# Designing a minibinder for a prepilin-type processing-associated H-X9-DG protein

The target is the prepilin-type processing-associated H-X9-DG protein from Nitrobacteraceae.

Target sequence: MSALMTKPVAAPTAIAVSEHLDRLELTMEGQRLELSAGRLRAACKCAHCLRARIDGVFPAQFDGIAITTVAPIGGYAVNIGFSDGHVRGIYPWAYLLQLSAA

Starting binder sequence: SIEEMYKEMMEKLEGLSKKDKKIVLEKYFEKFKELVGISEDMKKYILELAKSDDDEAIDKFEDILFLIMDMNR

Predicted structure:
Amino acid sequence: MSALMTKPVAAPTAIAVSEHLDRLELTMEGQRLELSAGRLRAACKCAHCLRARIDGVFPAQFDGIAITTVAPIGGYAVNIGFSDGHVRGIYPWAYLLQLSAA
Amino acid sequence: SIEEMYKEMMEKLEGLSKKDKKIVLEKYFEKFKELVGISEDMKKYILELAKSDDDEAIDKFEDILFLIMDMNR
């Protein structure tokens, strides 16, 4: 069940990009979490990434990816841009928690 | 079903201009918000995107609708 649709997840109390730009660092629900840029890029669910998955051309992994931008969206999500030029990634807080637990 | 809406929206949006995408996205948002419980703050954010004709706002509108549907299917 999607936590986004029934229960809002509180925004992180801290969010930062690591020194080498290769990880997103968060404090969420009292927990320190890290997600690699490559994992975040591979987990993107924007319309372009969705189409690429359907067409069978979505890469299995993203090597050497850096996080270039992080912009909060209305207390619910963050828009993350990457060094490959991909800037459409939107990650609700619930999705970030889901990714960290896997 | 949400799965059917997801696939239908994907097909209808293919090849459309940003202006035409916005019209389709607004139609699907109205249908979708009645099928699932979206938080009031997320609805407010999406409604603010829908007010803008900026290409970036339309892209964000498209992406967040697909994201919400994907997470609920």

All structures and binding outcomes here are computed predictions, and none is a laboratory measurement.

## Binder helices 3 and 4

Problem: What does the substitution K60Y, in binder helix 4, do to the starting design?

Solution: Predicted affinity is lower. Binder Lys60 has no steady target contact, and with tyrosine the binder cannot be placed reliably, so no contacts explain the loss. The starting design remains the incumbent, the best so far.

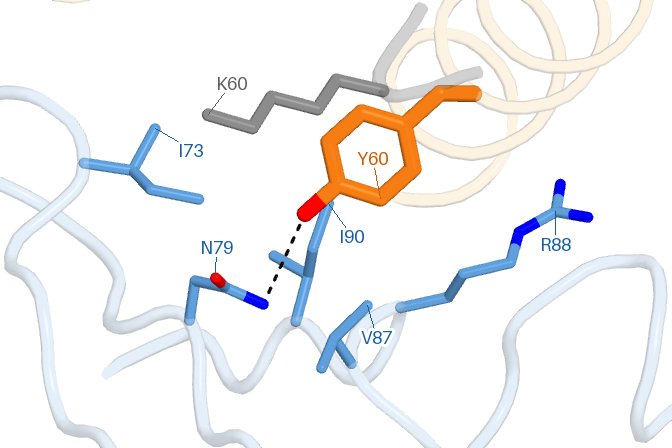
K60Y near target Ile73, Asn79, Arg88 and Ile90, with the old side chain gray, the new one orange and target residues blue. These views use one predicted model apiece and draw its polar contacts as dashes; only those that persist from model to model count as bonds in the text.

Problem: How do D41F in helix 3 and D70E in helix 4 fare together?

Solution: The pair lowers predicted affinity and is dropped. In the incumbent, binder Asp41 rests against target Tyr76 and makes a backbone hydrogen bond to it, while binder Asp70 forms a salt bridge with target Lys45. The new complex is too uncertain to read, and neither substitution can be blamed alone.

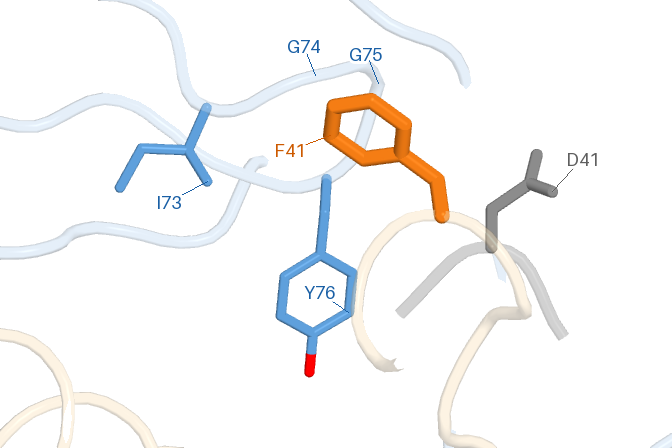
D41F beside target Ile73, Gly74, Gly75 and Tyr76.

Problem: What happens with K60R, which keeps the positive charge?

Solution: Predicted affinity is higher, and K60R is carried forward. Unlike lysine, Arg60 lies against target Ile73 and Ile90, perhaps helped by its longer reach and flat guanidinium group. Elsewhere, binder Met71 gains contacts with target Ser2, Leu4 and Lys45, while binder Asp41 loses its backbone hydrogen bond.

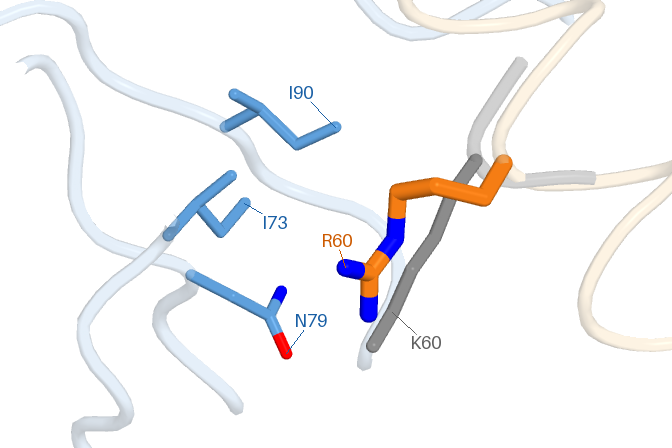
K60R with target Ile73, Asn79 and Ile90.

Problem: What follows from L67F in helix 4?

Solution: This design has higher predicted affinity and becomes the incumbent. Binder Leu67 touches target Lys45, Ile90 and Pro92; phenylalanine gives up Ile90 but adds target Met5 and Tyr95. The larger ring probably fills this mostly nonpolar patch more fully. Binder Asn72 now meets target Ser2, which loses its hydrogen bond with binder Met71.

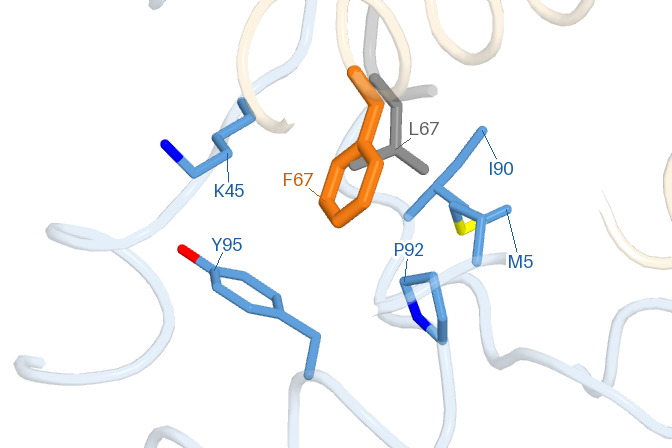
L67F among target Met5, Lys45, Ile90, Pro92 and Tyr95.

Problem: Does moving a side-chain branch with I64L, also in helix 4, matter?

Solution: Predicted affinity is about the same, so Ile64 stays. Both isomers contact target Ile90, suggesting that either shape serves. A backbone hydrogen bond appears from binder Asp59 to target Arg88 without evident benefit.

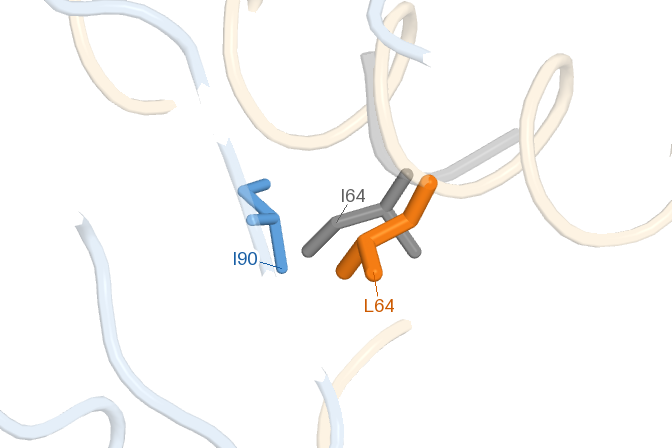
I64L next to target Ile90.

Problem: How does R60I, a shorter and nonpolar side chain, compare?

Solution: It gives lower predicted affinity, and Arg60 is retained. Isoleucine still meets target Ile90 but no longer reaches target Ile73, which may account for the decline. Binder Ile64 and Asn72 also lose contacts, although binder Tyr45 gains one with target Gly74.

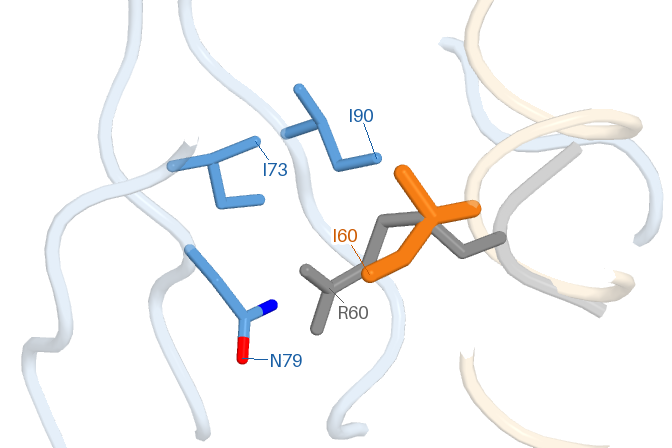
R60I facing target Ile73, Asn79 and Ile90.

## Around the target's strands and N-terminus

Problem: What is the effect of D41M in helix 3?

Solution: Predicted affinity is lower, leaving the incumbent in place. Aspartate and methionine both lie against target Tyr76, so the contacts do not explain the difference. The acidic group may matter in itself, possibly because negative charge stabilizes the start of a helix.

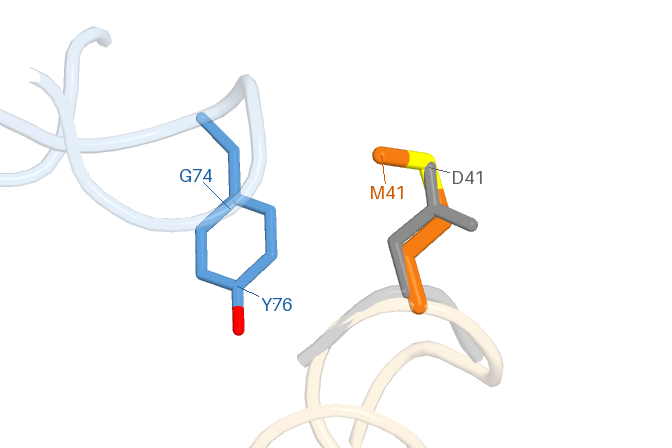
D41M near target Gly74 and Tyr76.

Problem: What if K7E in helix 1 accompanies D41F?

Solution: Together they lower predicted affinity, and neither is kept. Binder position 7 has no lasting target contact before or after, and Phe41 touches target Tyr76 as aspartate does. Binder Tyr6 loses contact with target Ile54, but the effects of the two substitutions cannot be separated.

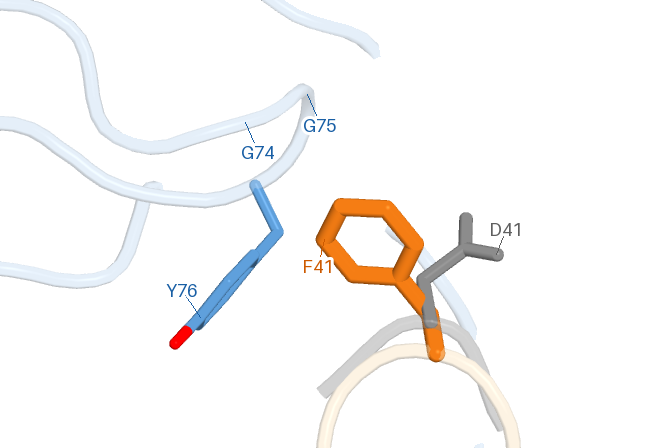
D41F with target Gly74, Gly75 and Tyr76.

Problem: What does G37D do in the loop before helix 3?

Solution: Predicted affinity hardly moves, and the incumbent stands. Binder Gly37 only grazes target Met5 and Thr6, whereas aspartate settles against Thr6. An added contact need not improve a design.

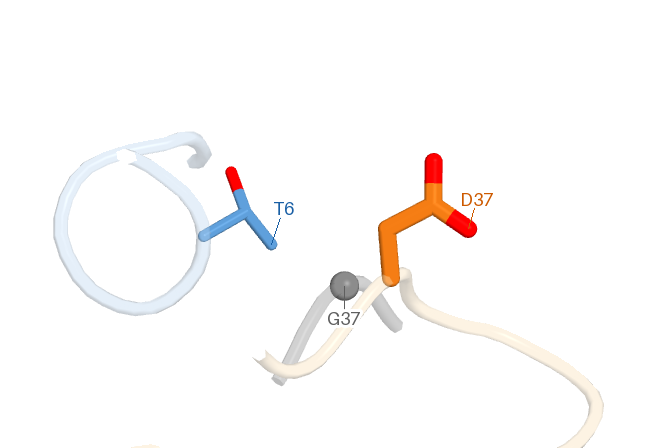
G37D beside target Thr6.

Problem: How does the aromatic substitution R60F fare in helix 4?

Solution: Predicted affinity is far lower, so Arg60 stays. The ring keeps target Ile90 but trades target Ile73 for the polar Asn79, and binder Met10 and Asn72 each lose a contact. With the tyrosine and isoleucine designs, this suggests that the site prefers a long, flexible, positive side chain despite its nonpolar neighbors.

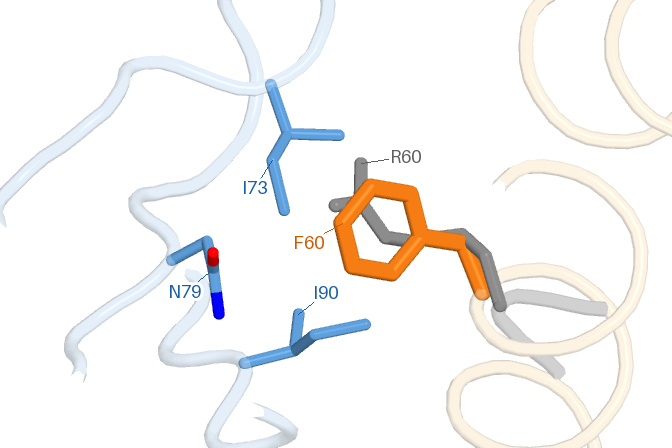
R60F among target Ile73, Asn79 and Ile90.

Problem: What comes of lengthening an acidic side chain in helix 3 with D41E?

Solution: Predicted affinity is essentially unchanged, and Asp41 remains. Glutamate preserves the contact with target Tyr76. Since methionine does too yet fares worse, charge or polarity seems to matter more here than exact length.

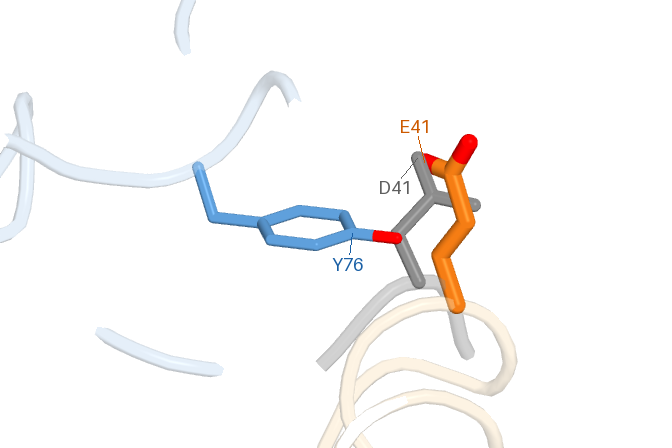
D41E next to target Tyr76.

## Around target Arg88 and the Lys45 to Ile54 stretch

Problem: What does D59S change in helix 4?

Solution: The design has lower predicted affinity and is set aside. Binder Asp59 sits against target Arg88, which the smaller, neutral serine scarcely reaches. Losing both contact and complementary charge is a plausible cause. Binder Tyr6 also parts from target Ile54.

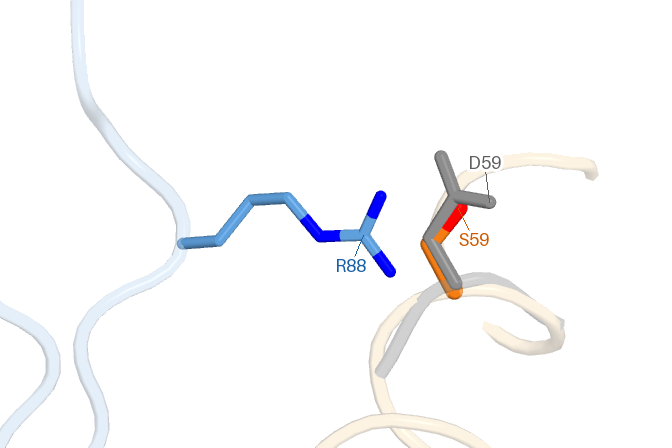
D59S near target Arg88.

Problem: What about D63I, one helical turn along?

Solution: Predicted affinity is much lower, and the incumbent holds. Binder Asp63 forms a salt bridge with target Arg88, hydrogen-bonds to the backbone of target Ala47 and touches target Cys46. Isoleucine can make neither polar interaction, which is the likely reason, though its complex cannot be modelled with confidence.

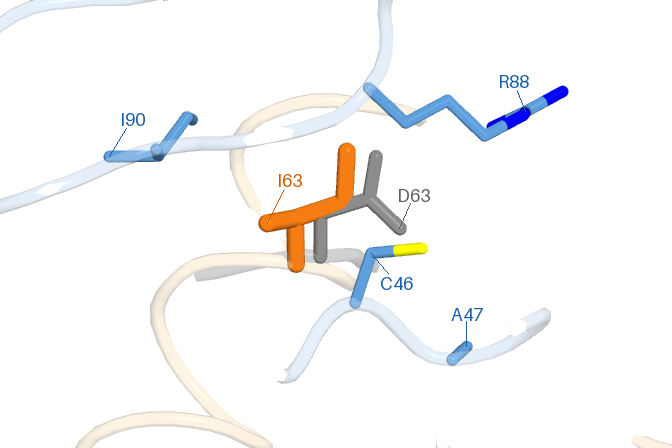
D63I with target Cys46, Ala47, Arg88 and Ile90.

Problem: How does the binder respond to M10I in helix 1?

Solution: Lower predicted affinity leaves Met10 in place. Methionine spans target Leu50, Arg51 and Ile54, while isoleucine touches only Ile54, probably because it is shorter and branches near the backbone. Binder Tyr6, Met71 and Asn72 also lose contacts.

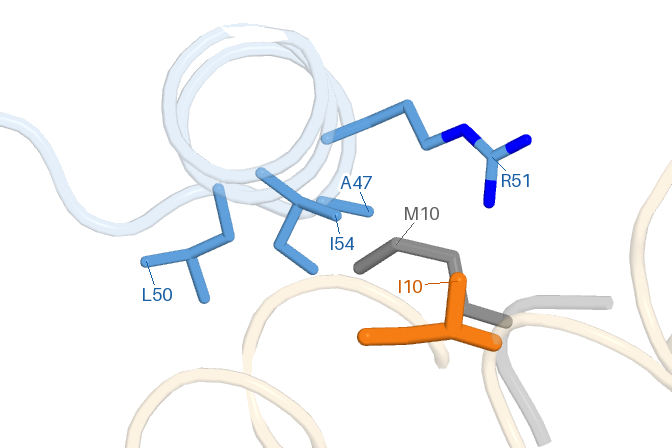
M10I facing target Ala47, Leu50, Arg51 and Ile54.

Problem: What results from combining E62N and D70E in helix 4?

Solution: Predicted affinity is far lower, and both are discarded. In the incumbent, binder Glu62 and Asp70 form salt bridges with target Arg88 and Lys45, respectively. Removing one charge and shifting the other could disturb these pairs, but no dependable structure emerges and neither substitution is tested alone.

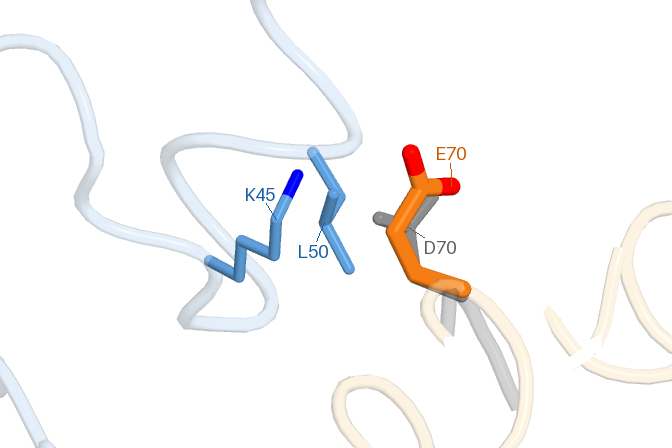
D70E beside target Lys45 and Leu50.

## Binder helix 1, with helices 3 and 4

Problem: What does K7Y do in helix 1?

Solution: Predicted affinity is higher, making this design the incumbent. Binder Lys7 has no stable partner on the target, whereas tyrosine leans on target Ile54. Its ring plausibly extends the nonpolar surface that binder Tyr6 and Met10 present to this target helix.

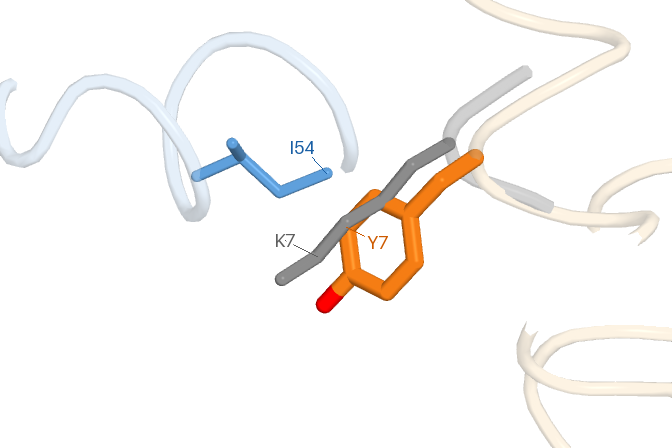
K7Y next to target Ile54.

Problem: How do the smaller side chains of D41S and D63A, in helices 3 and 4, compare?

Solution: Predicted affinity is much lower, and the incumbent stays. The binder docks differently: Ser41 loses target Tyr76 and merely brushes target Gly74 and Gly75. Binder Ala63 still touches target Arg88, but aspartate's salt bridge and hydrogen bond are gone. This agrees with D63I, although D41S may contribute.

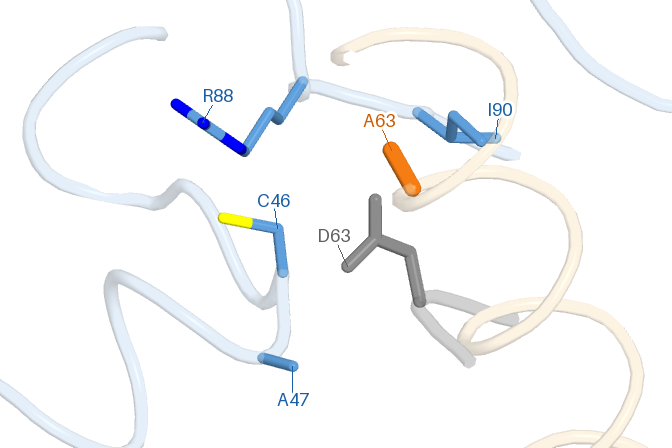
D63A among target Cys46, Ala47, Arg88 and Ile90.

Problem: What happens when M10W in helix 1 is paired with F66I in helix 4?

Solution: The pair has lower predicted affinity and is not adopted. Binder Trp10 adds target Ala47 and Leu50 to methionine's contacts in the incumbent, and Ile66 touches those same two residues, as phenylalanine does. However, binder Tyr6 loses target Leu50 and Ile54. Tryptophan may crowd it away, but either substitution could be responsible.

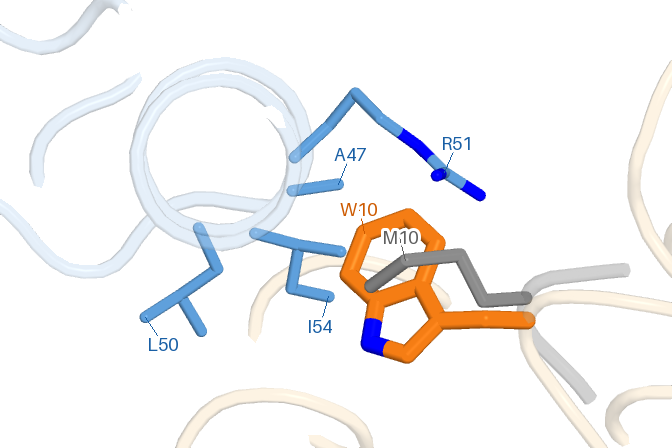
M10W with target Ala47, Leu50, Arg51 and Ile54.

Problem: What is the combined effect of Y6F in helix 1 and Y45D in helix 3?

Solution: Predicted affinity is higher, and both are carried forward. Binder Phe6 keeps tyrosine's contacts with target Leu50 and Ile54, so these need no hydroxyl. Binder Asp45 gives up target Ile73 but stays against target Tyr76 and gains a hydrogen bond to it, while binder Met71 loses target Leu4. The benefit could come from the less polar ring, the new bond or both.

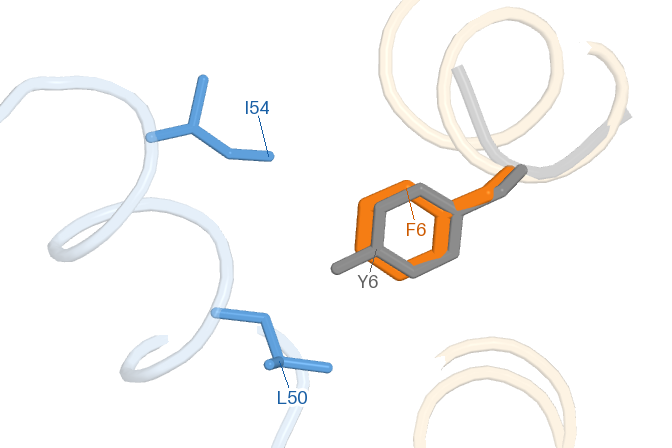
Y6F beside target Leu50 and Ile54.

## The whole interface

The best design carries Y6F, K7Y, Y45D, K60R and L67F. Its predicted affinity is far higher than that of the starting design, and its interface is modelled with confidence.

Final binder sequence: SIEEMFYEMMEKLEGLSKKDKKIVLEKYFEKFKELVGISEDMKKDILELAKSDDDEAIDRFEDILFFIMDMNR

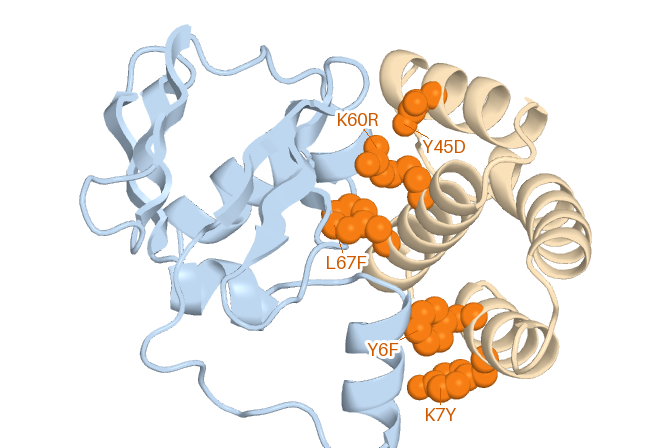
The final complex, with the target pale blue, the binder pale orange and side chains that differ from the start as orange spheres.

The predictions favor acidic residues along binder helix 4. Asp63 has the clearest support, engaging both target Arg88 and the backbone of target Ala47. Binder Asp59 and Glu62 also face target Arg88, and binder Asp70 pairs with target Lys45, though positions 62 and 70 are changed only in combinations.

Around these charges, the predictions favor side chains with suitable reach. Binder Phe67 covers the patch around target Met5, Pro92 and Tyr95, and binder Arg60 extends to target Ile73. Aromatic rings at binder positions 6, 7 and 66, with flexible Met10, cover the target helix from Ala47 to Ile54. Beside target Tyr76, either acidic residue suits binder position 41, and binder Asp45 is favored at least in company with Phe6.

The changes to avoid, by the same predictions, are removing the charge at binder positions 41, 59 or 63, placing an aromatic or branched nonpolar residue at 60, and shortening Met10 to isoleucine.